A phenylalanine on a β-strand stands out at this site on a BolA-like protein from Agaricomycetes fungi, a large aromatic ring on a surface formed by strands and helices.

Target sequence: MLALRRLFPATARSFSTTAQRRSAPAAKASPSPPVLSEGEQIIHDKLAAKFSPSQLLVQDVSGGCGTFYAITISSNAFKGLPIVKQHKLVTETLKSDIEGFHGLQIKTIAT

The starting binder is an antibody Fv: VH: EVQLVQSGAEVKKPGASVKVSCKASGYSSSGLDIHWVRQAPGQGLEWIGYIFYLLRLPTYARKFQGRVTMTADTSTSTVYMELSSLRSEDTAVYYCARTSRSFSPGFAYWGQGTLVTVSS VL: DVQVTQSPSSLSASVGDRVTITCRSSQSLSDDYDKNFFSWYLHKPGKAPQLLIYEISNRASGVPDRFSGSGSGTDFTLTISSLQPEDFATYYCQQVYDIPTTFGQGTKVEIK

Co-folded model of the target and the binder:
């Protein structure tokens, strides 16, 4: 059992806002969107590469600790699947990242 | 420890709208879905939809699509369900409900219910 | 949509009786890792529904041992091993495997 209680906020908190947004098919950068945190960017890029989503929102809701994320994702990959299997595809893609999370909120939309 | 408190009973005429509130208290209410379920007289439980509270993103049962709107006000920890174009068949007790944690499928917490009566 | 058929619609029983209520889903509700997305509720007039069982067989907090759930795939059972006076109520099953989540039609358990 991994016993990590949380990412270490004082030392693990990266303030590198790597401004370079990776071009993803569904998460197109526009002049309006704010810069993602490093943790948000990592998750965003993995999901964008895997699902080619038409909508993708990734938000750290742990106050910047990188331990609780809310995700909204729409993709053709979810068509024909029950909701629990849609969520499973997302959690499997993030398997290594989830080990350090206190929580994960997922909304999937089949398009 | 978690409490869901709903707004009071309402009487409406056909064609009107009703907006029912559900205020959450207890430990963190963020990050959990709020579901709406109703029970008409002599009928079973019927799921209306849910709202992803944190991002304010609702999903509605097909039967209610176009007539129901769910919103959330995170500053007051309150979720709203508005049902429009009311018919007599919409007479029911409306409940809000939530799970005990993310990814838990059971509705462990329920509001007290709001009776909505639609009559001419 | 996933349909859930609950039976019986009502039953009469005495205190101390063993009661069995069944639900059948229109498709399998299992995943590969023994998670099953099925719950049971107790409902009394004038009160909110009360969660009894989640994930087929897990009792919710404060639910007495006489309540148990079982099943897999498409067939699910709620058992009350020794009916008590407070157990006369309507019982509902629910699938939470897919949206829309659906409830069985209910089983009214009445005193004989």
């Amino acid at each position: 059992m991994l016993a990590l209680r949380r990412l270490f906020p004082a030392t693990a908190r990266s303030f590198s806002t790597t401004a370079q947004r990776r071009s993803a098919p569904a998460a197109k950068a526009s002049p309006s969107p704010p810069v993602l945190s490093e943790g948000e960017q990592i998750i965003h890029d993995k999901l964008a590469a895997k699902f080619s989503p038409s909508q993708l929102l990734v938000q750290d809701v742990s106050g910047g600790c990188g331990t609780f994320y809310a995700i909204t994702i729409s993709s053709n990959a979810f068509k024909g699947l029950p909701i629990v299997k849609q969520h499973k595809l997302v959690t499997e893609t993030l398997k290594s990242d989830i080990e350090g999370f206190h929580g994960l909120q997922i909304k999937t939309i089949a398009t | 420890e978690v409490q869901l408190v709903q707004s009071g009973a309402e009487v409406k005429k056909p064609g009107a709208s009703v907006k029912v509130s559900c205020k959450a208290s207890g430990y963190s209410s963020s990050g959990l879905d709020i579901h709406w379920v109703r029970q008409a007289p002599g009928q079973g439980l019927e799921w209306i939809g849910y709202i992803f509270y944190l991002l304010r993103l609702p999903t509605y049962a097909r039967k209610f699509q176009g007539r129901v709107t769910m919103t959330a006000d995170t500053s007051t920890s309150t979720v709203y369900m508005e049902l429009s174009s009311l018919r007599s068949e919409d007479t029911a007790v409306y409940y809000c409900a939530r799970t005990s944690r993310s990814f838990s499928p059971g509705f462990a917490y329920w509001g007290q219910g709001t009776l909505v009566t639609v009559s001419s | 949509d996933v349909q859930v058929t609950q039976s019986p619609s009502s039953l009469s029983a005495s205190v101390g009786d063993r009661v069995t209520i069944t639900c059948r889903s229109s498709q399998s509700l299992s995943d590969d890792y023994d998670k099953n997305f099925f719950s049971w509720y107790l409902h009394k007039p004038g009160k909110a529904p009360q969660l009894l069982i989640y994930e087929i067989s897990n009792r919710a907090s404060g639910v007495p041992d006489r309540f148990s759930g079982s099943g897999s795939g498409t067939d699910f059972t709620l058992t009350i091993s020794s009916l008590q006076p407070e157990d006369f109520a309507t019982y509902y099953c629910q699938q939470v495997y897919d949206i829309p989540t659906t409830f069985g039609q209910g089983t009214k358990v009445e005193i004989k």

All structures and outcomes here are computed, and none comes from an experiment. Numbering runs sequentially along each chain and follows no antibody scheme. Binder residues are marked VH or VL. Each variant is made from the incumbent, the best design so far, and compared with it.

The first variant combines VH P58K in CDR-H2 with VL F37V in CDR-L1. The starting design cannot be placed reliably on the target, so neither old residue has known contacts. How would you characterise the impact on the bound state?

Result: The bound state is predicted to be destabilised. Placement remains uncertain, so contacts cannot explain the loss.

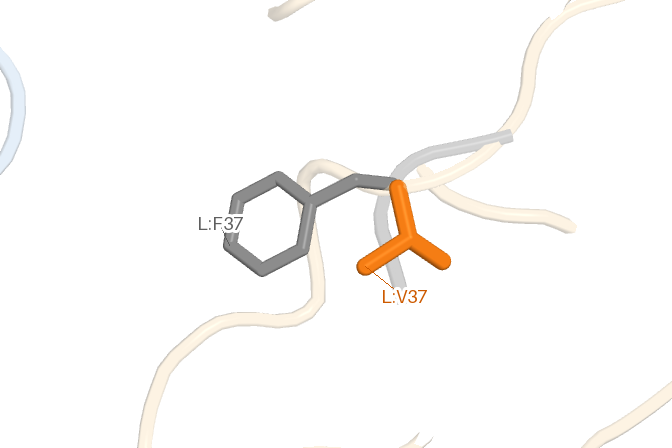
VL F37V, with no target residue near enough to draw; close-ups show the old side chain in gray, the new in orange and target residues in blue. The close-ups each come from a single predicted structure, whose polar contacts are dashed; the discussion ignores those that don't recur across predictions.

VH L57W in CDR-H2 comes with VL D98L in CDR-L3, again with no known contacts to go on. What is your verdict: tighter, looser or the same binding?

Result: Looser, by prediction. This variant also lacks a dependable pose, and the two mutations cannot be judged separately.

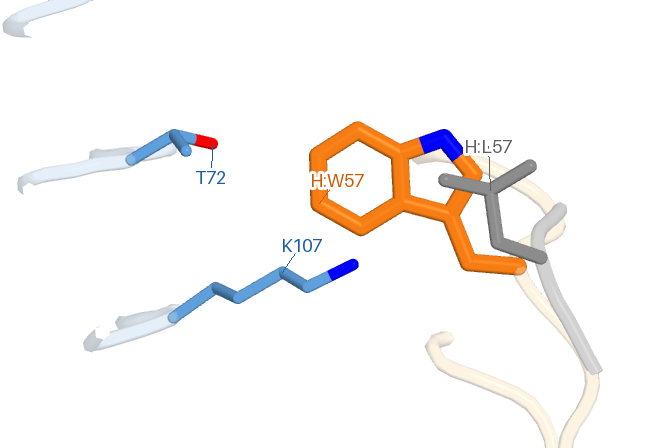
VH L57W with target Thr72 and Lys107.

VH F52L replaces a CDR-H2 phenylalanine, whose partners are unknown, with a smaller hydrophobic residue. Is this variant worse at binding than the incumbent?

Result: No, it is predicted to be better, and it becomes the incumbent. A credible pose appears, with VH Leu52 against target Gln105 and Lys107. Leucine may fit against this strand more easily than a rigid ring does.

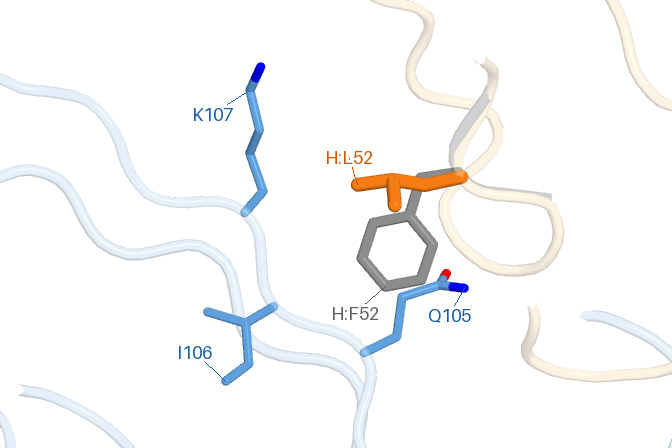
VH F52L with target Gln105, Ile106 and Lys107.

VH Phe103 in CDR-H3 rests on target Thr91 and Leu104. Does VH F103R give better affinity than the incumbent has?

Result: No, far poorer predicted affinity. The variant has no reliable pose, perhaps because a charged group is costly to bury beside the target's leucine.

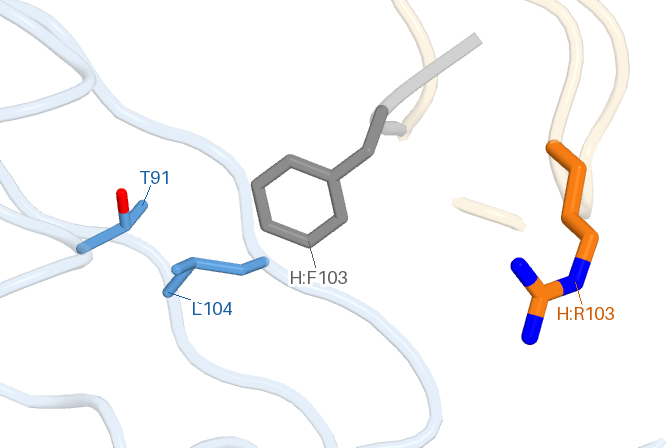
VH F103R with target Thr91 and Leu104.

VH Thr59 in CDR-H2 hydrogen-bonds to target Lys107. What does VH T59N do to the bound state?

Result: The modelled bound state is destabilised, and its geometry becomes uncertain. Asparagine can also form hydrogen bonds, but its different reach and lack of β-branching may suit this spot less well.

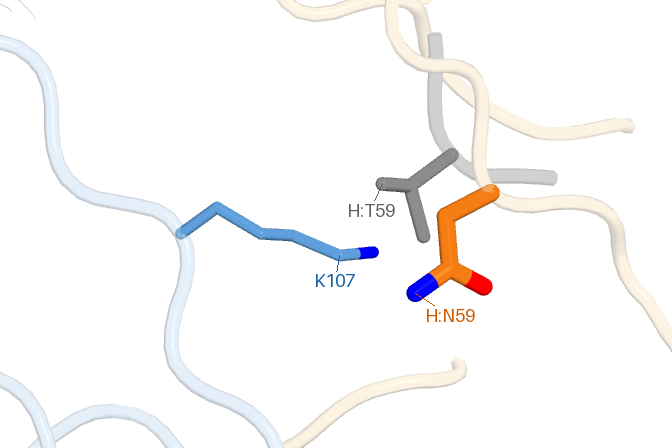
VH T59N with target Lys107.

VH Ser30 in CDR-H1 grazes target Phe68, while VL Ile99 in CDR-L3 lies against target Ile83. With VH S30T and VL I99Y together, is binding tighter, looser or the same?

Result: Looser, as computed, with no trustworthy placement. Tyrosine might crowd target Ile83, though neither mutation is tested alone.

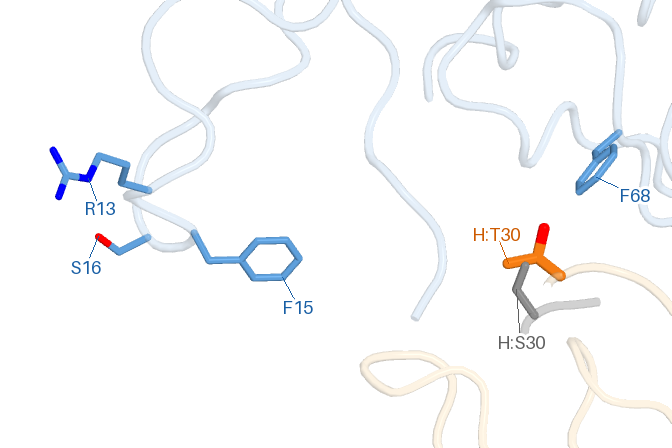
VH S30T with target Arg13, Phe15, Ser16 and Phe68.

VH Ser102 in CDR-H3 hydrogen-bonds to the backbone of target Leu104. Is the VH S102E variant a worse binder than the incumbent?

Result: Yes, far worse in the prediction, and no clear pose remains. Glutamate is longer, charged and lacks serine's donor hydroxyl, so it probably cannot sit so close to the backbone.

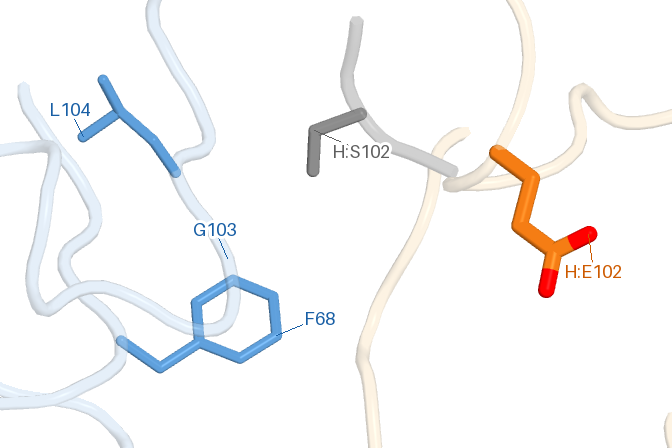
VH S102E with target Phe68, Gly103 and Leu104.

VL Tyr97 in CDR-L3 covers target Pro82 and Val84, and shares a backbone-to-backbone hydrogen bond with that valine. Does VL Y97H improve affinity?

Result: No, expected affinity is much poorer, and the binder's position is unresolved. Histidine offers the same backbone, so the likelier problem is a smaller, more polar ring on a hydrophobic patch.

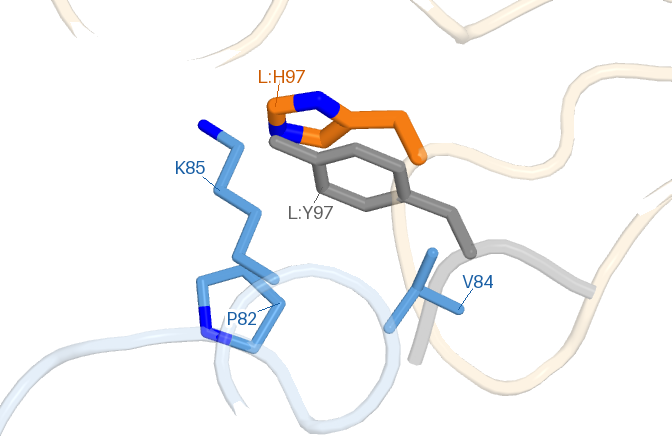
VL Y97H with target Pro82, Val84 and Lys85.

VH S30W puts a large indole where serine only brushes target Phe68. How would you describe its effect on the bound state?

Result: Predicted stability is essentially unaltered, and the incumbent stays. The pose shifts and VH Trp30 meets target His102, apparently trading one peripheral contact for another.

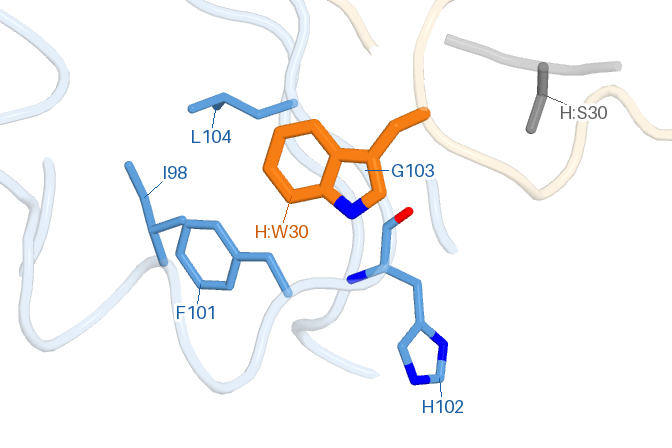
VH S30W with target Ile98, Phe101, His102, Gly103 and Leu104.

VH Leu55 in CDR-H2 sits on target Ala70, and its backbone hydrogen-bonds to target Gln105. What is your call on VH L55Y: tighter, looser or the same?

Result: Much looser, by prediction, with no convincing pose. The space over the target's alanine may accommodate leucine but not a long aromatic side chain.

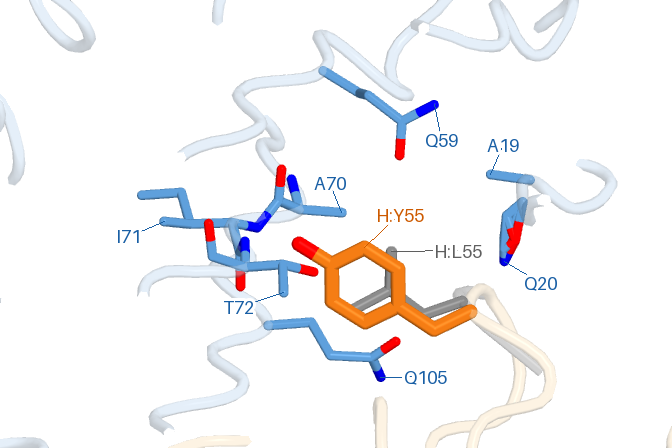
VH L55Y with target residues including Gln59, Ala70, Thr72 and Gln105.

VL Phe37 in CDR-L1 presses against target Val84. Does the VL F37L variant bind worse than the incumbent?

Result: Yes, its computed binding is far worse, and it cannot be placed with confidence. Leucine is hydrophobic too, which suggests that the ring's size and shape matter. The earlier variant containing VL F37V is consistent with this.

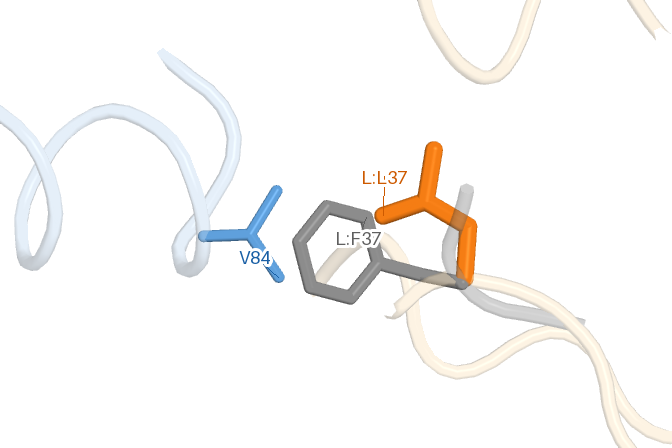
VL F37L with target Val84.

VH Leu54 in CDR-H2 touches target Val61 and Phe68, with a backbone hydrogen bond to target Gln105. VH Phe103 lies on target Thr91 and Leu104. Do VH L54M and VH F103V together give better affinity?

Result: No, predicted affinity is about equal, and neither is kept. In a different pose, VH Met54 retains leucine's contacts and also packs against target Gln105, while VH Val103 finds no lasting partner. A gain may offset a loss, or both mutations may be tolerated.

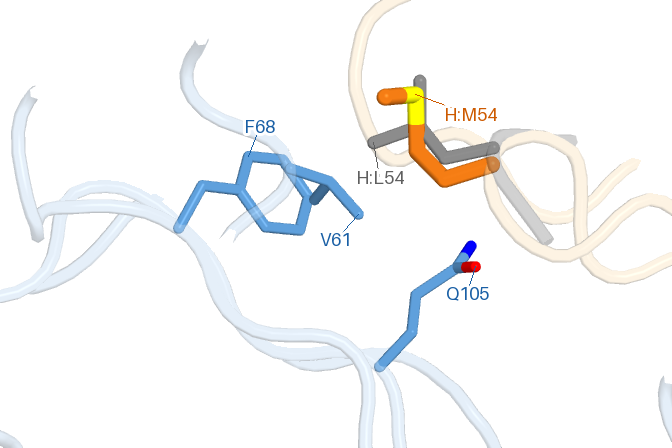
VH L54M with target Val61, Phe68 and Gln105.

VL Asp98 in CDR-L3 leans on target Pro82 and hydrogen-bonds to the backbone of target Ile83. How does VL D98M affect the bound state?

Result: The modelled bound state is strongly destabilised, leaving no dependable pose. Aspartate suits the exposed backbone NH groups at the start of a helix, and methionine probably cannot fill that role.

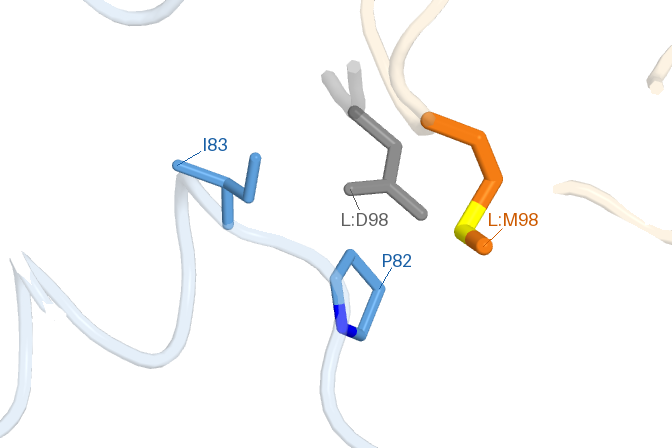
VL D98M with target Pro82 and Ile83.

VH L54H puts an imidazole ring where leucine meets target Val61 and Phe68 and bonds through its backbone to target Gln105. Would you expect tighter, looser or the same binding?

Result: Tighter, as computed, making this the incumbent. VH His54 keeps the same partners, while the pose shifts and VH Phe103 gains contact with target His87. The flat ring may pair well with target Phe68, but the contacts do not settle the cause.

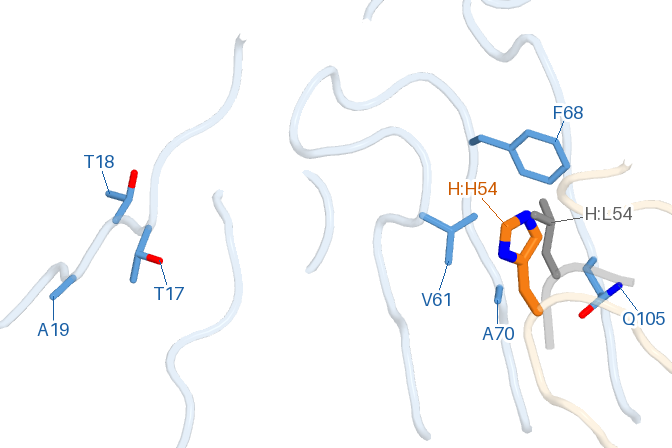
VH L54H with target residues including Val61, Phe68, Ala70 and Gln105.

VL Tyr33 in CDR-L1 lies along target Lys88, and VL Ile56 in CDR-L2 has no consistent target contact. Is a variant with VL Y33D and VL I56V worse at binding than the incumbent?

Result: No, it is predicted to be better, and both mutations carry forward. VL Asp33 forms a salt bridge with target Lys88, although the like charge of target Glu92 is close. VL Val56 still has no steady partner. As the pose shifts, VH Ser30 leaves target Phe68, and VH Phe103 leaves target His87 and Ile106. The salt bridge is a plausible contributor, but neither mutation is isolated.

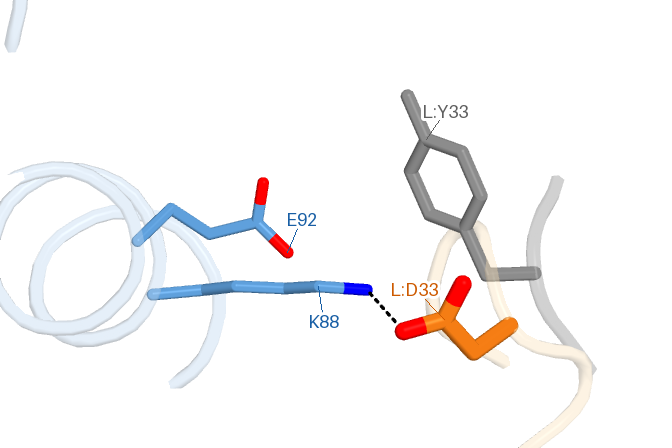
VL Y33D with target Lys88 and Glu92.

VH His54 contacts target Val61 and Phe68, with its backbone bonded to target Gln105. Does VH H54S give better affinity than the incumbent has?

Result: No, poorer predicted affinity. Serine keeps the valine contact and the hydrogen bond but loses target Phe68. In the shifted pose, VH Phe103 loses target Leu104 and VH Tyr50 picks up target Met1. Leucine, methionine and histidine all reach target Phe68, so serine is probably too short.

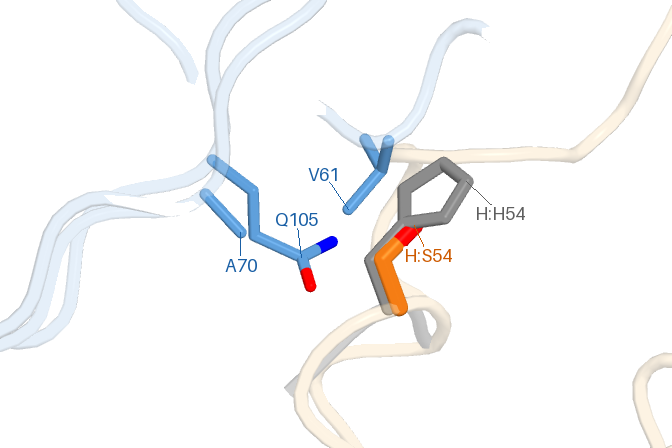
VH H54S with target Val61, Ala70 and Gln105.

The best design overall carries VH F52L, VH L54H, VL Y33D and VL I56V. It is predicted to bind far better than the start, with moderate confidence in the modelled interface.

Final sequence: VH: EVQLVQSGAEVKKPGASVKVSCKASGYSSSGLDIHWVRQAPGQGLEWIGYILYHLRLPTYARKFQGRVTMTADTSTSTVYMELSSLRSEDTAVYYCARTSRSFSPGFAYWGQGTLVTVSS VL: DVQVTQSPSSLSASVGDRVTITCRSSQSLSDDDDKNFFSWYLHKPGKAPQLLIYEVSNRASGVPDRFSGSGSGTDFTLTISSLQPEDFATYYCQQVYDIPTTFGQGTKVEIK

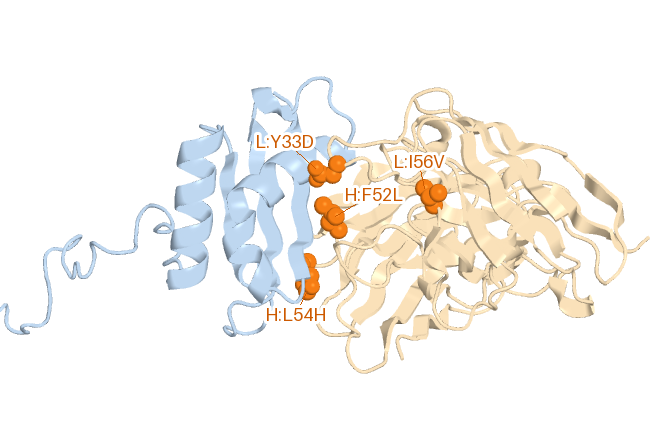
The final complex, with the target in pale blue, the binder in pale orange and side chains that differ from the start as orange spheres.

Along the target's strands, the predictions favor leucine at VH 52 against target Gln105 and Lys107, and at VH 55 over target Ala70. VH 54 needs enough bulk to reach target Phe68, with histidine the best tried, and the backbones of VH 54 and 55 hydrogen-bond to target Gln105. A small hydrogen-bonding side chain suits VH 102 beside target Leu104. VH Phe103 adds hydrophobic packing, though valine is tolerated there alongside VH L54M.

Along the helices, they favor the aromatic VL Phe37 and VL Tyr97 around target Val84, with VL Asp98 and VL Ile99 at target Ile83. The acidic VL Asp31 and VL Asp33 pair with target Lys88.

The predictions argue against large rings at VH 52 and 55, serine at VH 54, asparagine at VH 59, glutamate at VH 102 and arginine at VH 103. They also disfavor shrinking the aromatics at VL 37 and 97 or giving up the hydrogen-bond acceptor at VL 98.